Our target is an excisionase family DNA-binding protein from Acidicapsa acidisoli, or possibly one domain of it. The site spans a helical stretch and neighboring strands and loops, with several positively charged side chains.

Here is the target: MDNSPILLSIPAAAHRLSISRSRLYELLAEGGIRSVKSGRRRLVDAASLNQWAANLPQQQLKQSTASKEQPCL

Our binder starts as this nanobody: QVQLVESGGGLVQAGGSLRLSCAASGFTSTDLIVHWYRQAPGKEREWVAAIDIDGGDTHYADSVKGRFTISRDNAKNTVYLQMNSLKPEDTAVYYCNVNDYKGGFLPTNYWGQGTQVTVSS

Here is the predicted structure of the unmutated complex.
């Protein structure tokens, strides 16, 4: 049972996944992780972050956005 | 009615500079993240940079950090990618991509047509 916040700042979300902030913005563009503005800050939906991470072994092909049509290279 | 038009591509010698523009029209929201992507022939599309329009935060891929700068001119509704110290490896079609959140959690995505950048050695 995790007592983490419901919404995470960009730096906190990146840290939680052990990825760069740049990689996090790439994931936001793909649409697999949800975010919302609160004032001037963009906050990441922690549940969507956890779900993305939990599904990572099953992700073979990204066809949900044009920006992530990736053959294996 | 949303339109994105990239421009500013061309042929340049290695070490040179170019500035790409992404002119946006038809957006009714300022809750946008604008990305630049690039794709070289036979390669996967690669994320390059992003700007979170309302907050002004910028982010870059490691391969371009220190050489490329993303910025916005609010008066012209245009996002720029200033590319300095260009290398032959930067040769690609560059695409503007807009994520329009409209205050929600999931964006609508819009893409421009692309602009060719060719860096000769």
């Amino acid at each position: 049972m995790d007592n983490s916040p419901i919404l995470l700042s960009i730096p906190a979300a990146a840290h939680r996944l052990s990825i760069s902030r740049s990689r996090l913005y790439e994931l936001l563009a793909e649409g697999g992780i949800r975010s919302v503005k609160s004032g001037r800050r963009r906050l990441v939906d922690a549940a969507s972050l956890n779900q993305w991470a939990a599904n990572l072994p099953q992700q073979q092909l990204k066809q949900s956005t044009a920006s992530k049509e990736q053959p294996c290279l | 009615q949303v339109q994105l038009v990239e421009s500013g591509g061309g042929l340049v010698q290695a070490g040179g500079s170019l500035r790409l523009s992404c002119a946006a029209s038809g957006f009714t929201s300022t809750d946008l993240i604008v990305h630049w992507y690039r794709q070289a022939p036979g390669k996967e599309r690669e994320w390059v940079a992003a700007i979170d329009i309302d907050g002004g935060d910028t982010h870059y891929a490691d391969s371009v950090k220190g050489r490329f700068t993303i910025s916005r001119d609010n008066a012209k509704n245009t996002v720029y990618l200033q590319m300095n110290s260009l290398k032959p490896e930067d040769t690609a079609v560059y695409y503007c991509n807009v994520n329009d959140y409209k205050g929600g959690f999931l964006p609508t995505n819009y893409w421009g047509q692309g602009t060719q950048v060719t860096v000769s050695s």

Numbering runs sequentially along each chain, not by an antibody scheme. Every structure and every verdict on binding here is computed, not measured. We compare each variant with the best design so far, the reference.

## p.Gly55Thr

We begin in CDR2, where Gly55 grazes the target's Lys37 and Arg40. Threonine here is disfavored by the calculation. No reliable pose emerges; perhaps the loop needs glycine's small size or flexibility.

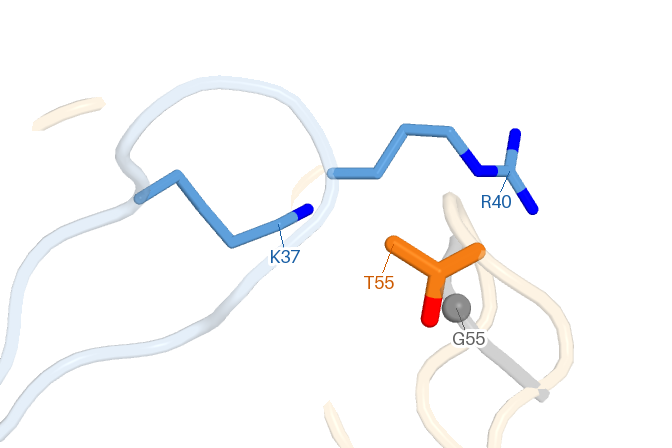
The p.Gly55Thr mutation, with the old residue gray, the new orange, and target Lys37 and Arg40 blue. Throughout, dashed lines are the polar contacts of just the one model drawn; the text counts only contacts that most of the models share.

## p.Tyr101Ser

In CDR3, Tyr101 rests against target Ser35 and Arg42. The serine variant comes out behind in the prediction. It cannot be placed with confidence, possibly because serine is too short to reach those partners.

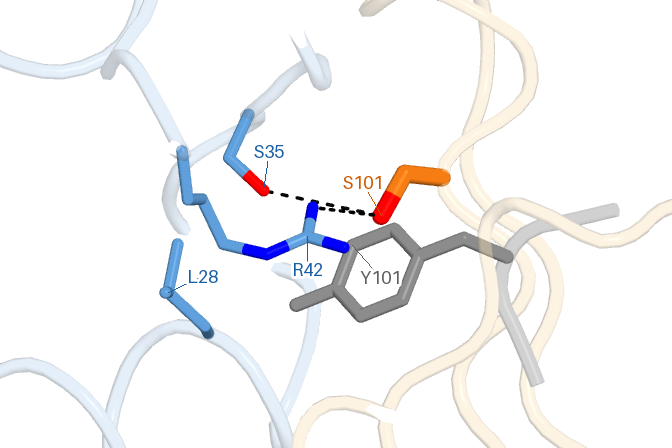
The p.Tyr101Ser mutation beside target Leu28, Ser35 and Arg42.

## p.Asp31Trp

Asp31, in CDR1, lies against target Lys37 and forms a salt bridge with Arg42. Tryptophan makes a far poorer predicted binder. The pose becomes uncertain, and both lost charge pairing and added bulk could contribute.

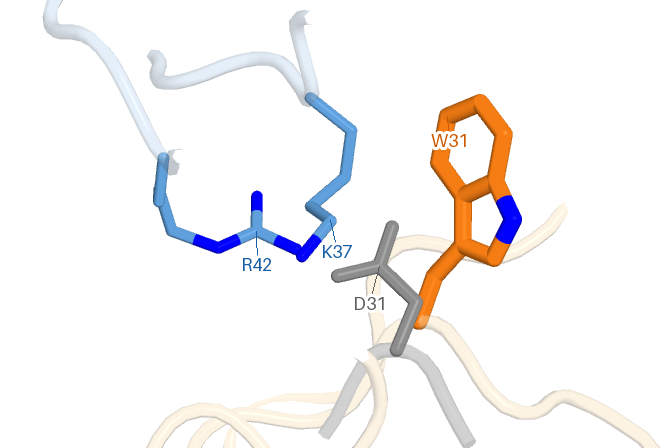
The p.Asp31Trp mutation with target Lys37 and Arg42.

## p.Asp54Asn

Now take CDR2's Asp54, which leans on target Lys37, and swap its carboxylate for asparagine's neutral amide. The calculation favors this, and it becomes our reference. Asn54 only brushes target Lys37 and Arg40, so contacts don't explain the gain. Notice that a nearby lysine need not call for an acid.

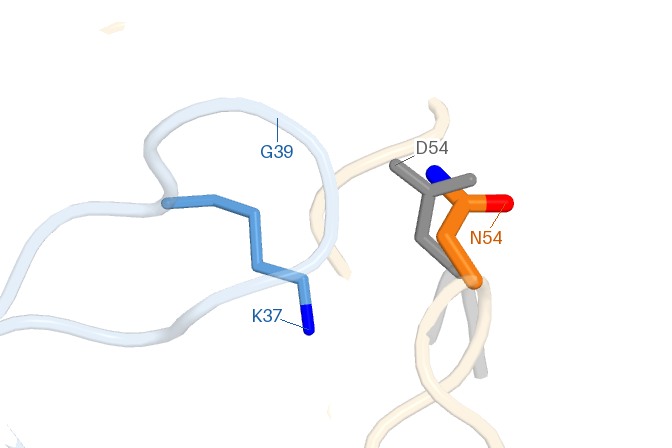
The p.Asp54Asn mutation near target Lys37 and Gly39.

## p.Gly55Glu

With Asn54 in place, Gly55, still at the fringe of target Lys37 and Arg40, becomes glutamate. This falls far behind in the prediction, with no dependable pose. Any attraction to those basic residues apparently cannot make up for losing glycine.

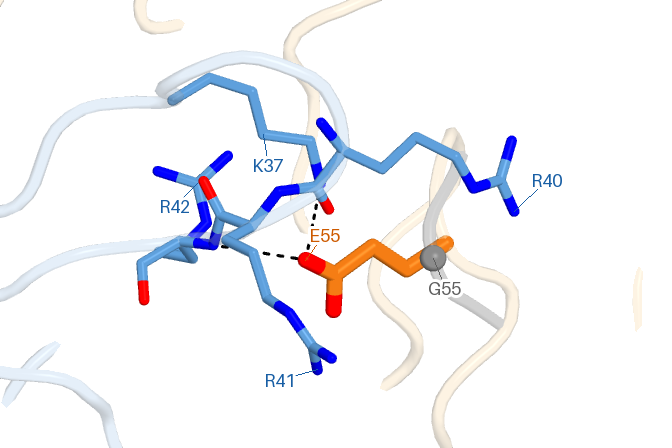
The p.Gly55Glu mutation with target Lys37, Arg40, Arg41 and Arg42.

## p.His59Trp

His59 of CDR2 meets the target's helix at Arg21, Ser22 and Tyr25. Tryptophan is expected to hurt badly. No convincing pose is found, and the larger ring may simply not fit.

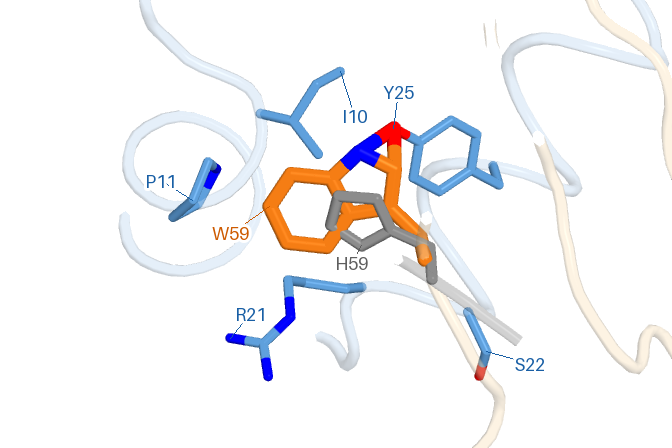
The p.His59Trp mutation among target residues including Arg21, Ser22 and Tyr25.

## p.Leu32Tyr

Leu32, in CDR1, hardly reaches target Arg42. With tyrosine, we get a poorer predicted binder. The local contact stays marginal, but binder Trp47 loses target Ser22, and binder Phe105 loses its backbone hydrogen bond to target Ser35. That suggests a shift in how the nanobody sits.

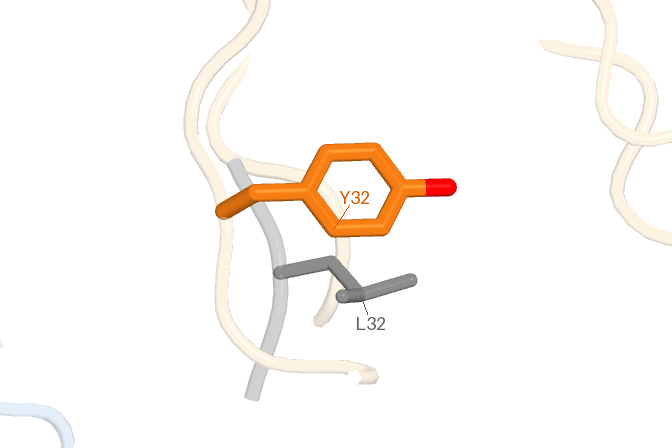
The p.Leu32Tyr mutation, with no target residue close enough to draw.

## p.Asn99Val

CDR3's Asn99 lightly touches target Leu28 and Ala29. Valine is strongly disfavored by the calculation. We have no trustworthy pose, but a branched, nonpolar side chain may suit this spot poorly because it cannot hydrogen bond.

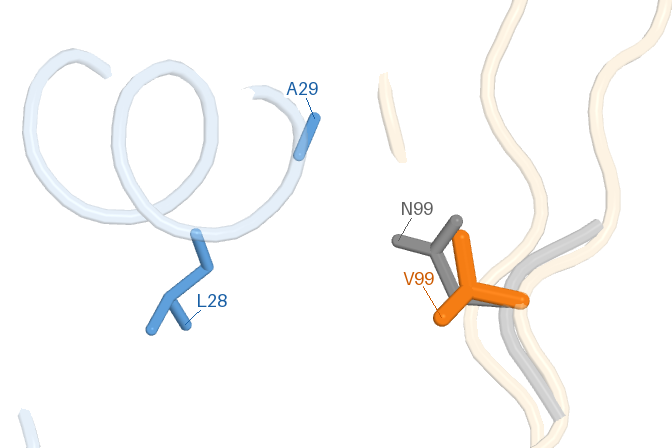
The p.Asn99Val variant laid onto the earlier design's pose, with target Leu28 and Ala29.

## p.Thr108Val

Thr108, also in CDR3, has no consistent contact with the target. Valine, which trades its hydroxyl for a methyl, leaves the prediction about level. It makes no lasting contact either, which probably explains the indifference, and we keep threonine.

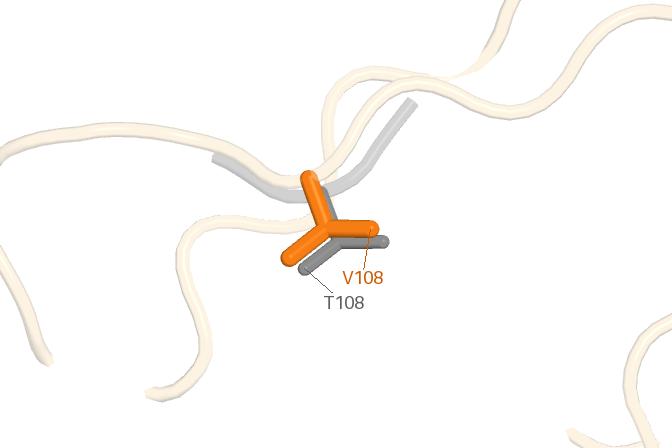
The p.Thr108Val mutation, with no target residue within drawing distance.

## p.Tyr101Phe

In the current reference, binder Tyr101 lies against target Ser35 and Arg42 and also hydrogen bonds to Ser35. Phenylalanine removes just the hydroxyl, and comes out far behind in the prediction. The ring keeps Arg42 but loses Ser35, suggesting that the polar tip helps seat it.

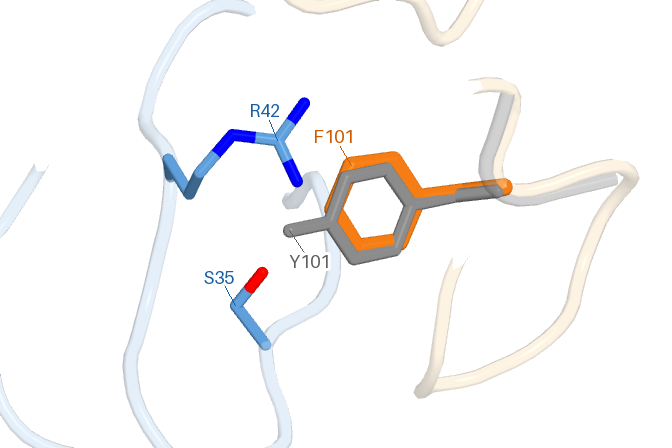
The p.Tyr101Phe mutation, with the old binder laid onto the new pose beside target Ser35 and Arg42.

## p.Gly55Val

What about valine for Gly55, which skims target Lys37 and Arg40? It is expected to hurt. Val55 finds target Arg41, but binder Asp52 loses its salt bridge to Lys37. With polar, acidic and nonpolar replacements all trailing, the loop's shape plausibly depends on glycine.

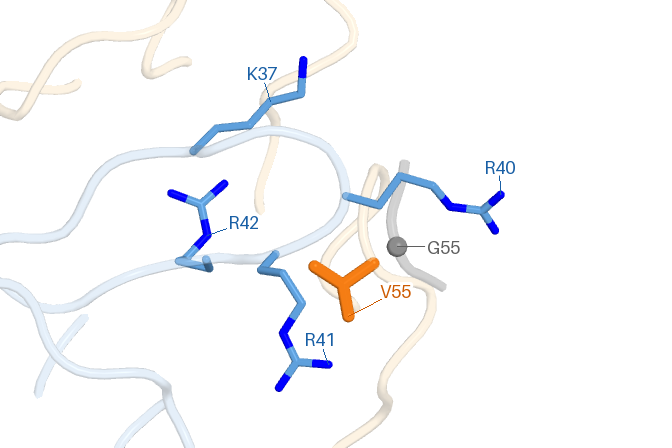
The p.Gly55Val mutation beside target Lys37, Arg40, Arg41 and Arg42.

## p.Asn54Phe

Next door, Asn54 makes only glancing contact with target Lys37 and Arg40. The calculation disfavors phenylalanine here, although the ring settles against target Lys37, Gly39 and Arg40. Added packing may count for little when a hydrophobic ring meets so polar a patch.

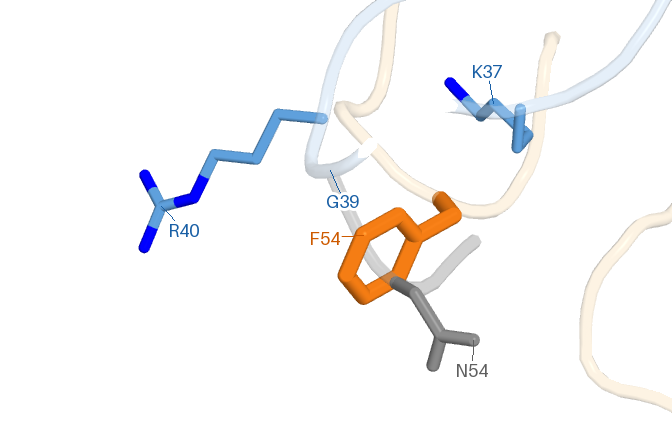
The p.Asn54Phe mutation with target Lys37, Gly39 and Arg40.

## p.Ile33Pro

Ile33, in CDR1, nestles against target Tyr25 and Arg42. Proline gives a much poorer predicted binder, without a well-defined pose. It constrains the backbone and removes an amide hydrogen, which may compound the loss of isoleucine's packing.

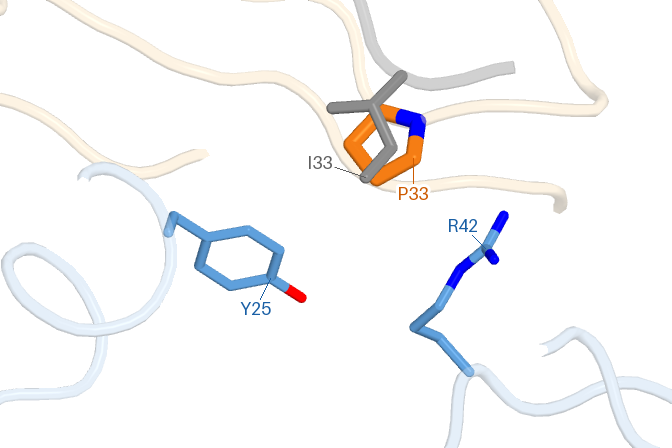
The p.Ile33Pro mutation near target Tyr25 and Arg42.

## p.Ile33Asn

The same Ile33, against target Tyr25 and Arg42, now becomes asparagine, similar in size but polar. This too lands far behind in the prediction, its placement unresolved. Together, the two variants suggest a need for isoleucine's hydrophobic bulk.

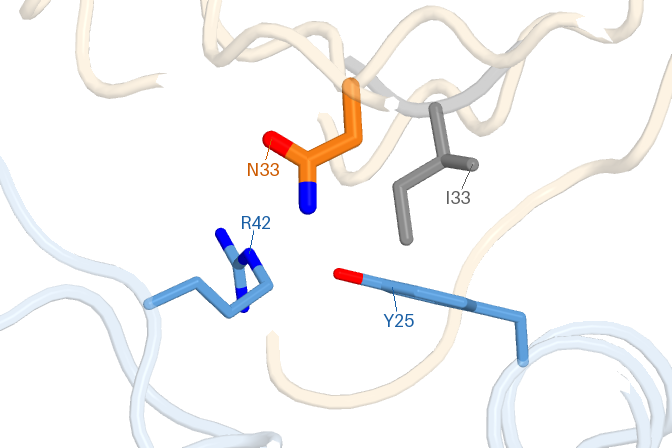
The p.Ile33Asn mutation near target Tyr25 and Arg42.

## p.Asn99Gln

Back in CDR3, Asn99 scarcely meets target Leu28 and Ala29, and glutamine lengthens it by one methylene. The variant comes out ahead in the prediction and becomes the reference, retaining Asn54. Gln99 hydrogen bonds to the backbone of target Leu28. The extra reach probably allows a bond that valine's side chain could never make.

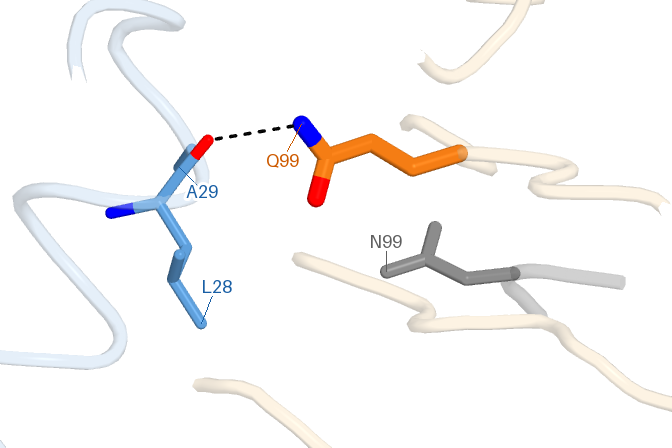
The p.Asn99Gln mutation with target Leu28 and Ala29.

## p.His35Thr

His35 of CDR1 sits against target Ala29. Shrinking it to threonine is expected to hurt. Thr35 holds no regular contact, and binder Ala50 loses target Tyr25, although binder Asn54 gains packing against target Lys37. Threonine seems too short to support the helix.

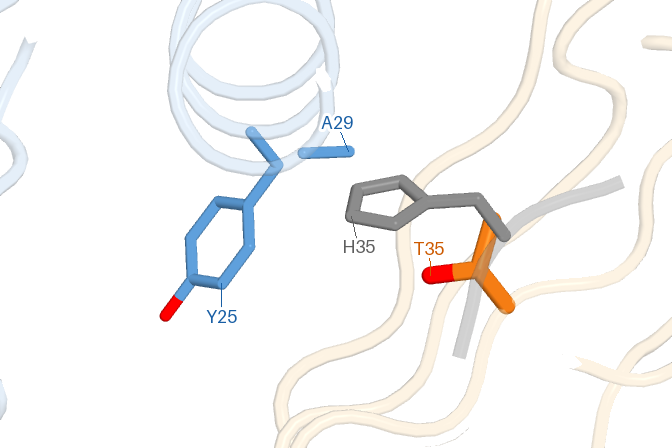
The p.His35Thr mutation beside target Tyr25 and Ala29.

## p.Tyr101Asn

Asparagine now replaces Tyr101, which contacts target Arg42 and hydrogen bonds to Ser35. The prediction is essentially unchanged, so tyrosine stays. Asn101 only grazes those partners, and binder Phe105 loses its packing against target Leu7, Arg34 and Ser35.

However, binder Asp31 and Asn109 gain hydrogen bonds to the backbones of target Lys37 and Ala29, respectively, which may compensate. Remember that serine and phenylalanine were tried before Gln99 arrived, so the comparison is imperfect.

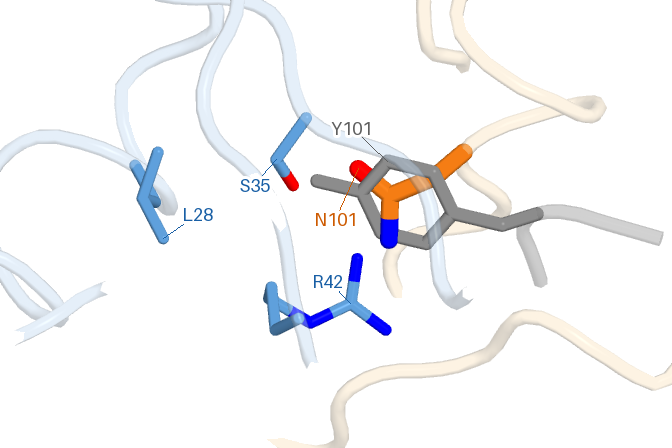
The p.Tyr101Asn mutation with target Leu28, Ser35 and Arg42.

## p.Phe105Gly

Phe105, in CDR3, spreads across target Leu7, Arg34, Ser35, Val36 and Asp45. Glycine removes the entire side chain, and the calculation calls it roughly a tie, so we keep phenylalanine.

Gly105 makes a backbone-to-backbone hydrogen bond with target Ser35. New hydrogen bonds also join binder Asp31 to target Lys37's backbone, binder His59 to target Ser22, and binder Gln99 to target Ala29's backbone. These may offset the missing ring.

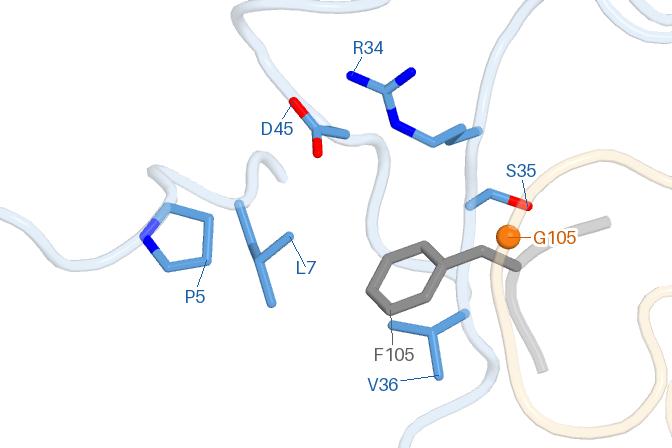
The p.Phe105Gly mutation among target Pro5, Leu7, Arg34, Ser35, Val36 and Asp45.

## What this target wants

The best design carries p.Asp54Asn and p.Asn99Gln. It is a far better predicted binder than the start, with a confidently modelled interface.

Here is its sequence: QVQLVESGGGLVQAGGSLRLSCAASGFTSTDLIVHWYRQAPGKEREWVAAIDINGGDTHYADSVKGRFTISRDNAKNTVYLQMNSLKPEDTAVYYCNVQDYKGGFLPTNYWGQGTQVTVSS

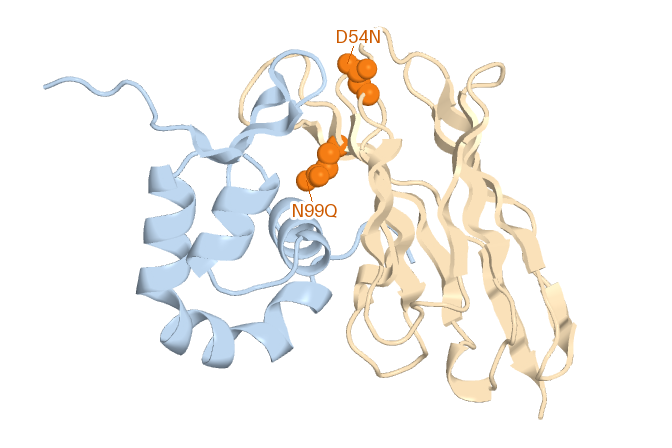
The whole final complex, target pale blue and binder pale orange, with the side chains changed from the start as orange spheres.

On the target's helix, the predictions favor hydrophobic Ile33 against target Tyr25, histidines at binder positions 35 and 59, and an amide at 99 long enough to reach target Leu28's backbone. Binder Trp47, Ala50 and Tyr60 also touch this helix, though none was varied.

Around target Lys37 and Arg42, the modelled salt bridges come from binder Asp31 and the untested Asp52, while a small neutral amide is preferred at 54 and glycine at 55. Along the target's strand, binder Tyr101 seems to need its hydroxyl if the ring is kept, although asparagine is tolerated. Binder Phe105, for all its contacts, can give way to glycine.

So the predictions favor avoiding bulky aromatics at binder positions 31, 32, 54 and 59, proline or asparagine at 33, threonine at 35, valine at 99, and serine or phenylalanine at 101. They also argue against acids at 54 and 55, however positive the target looks.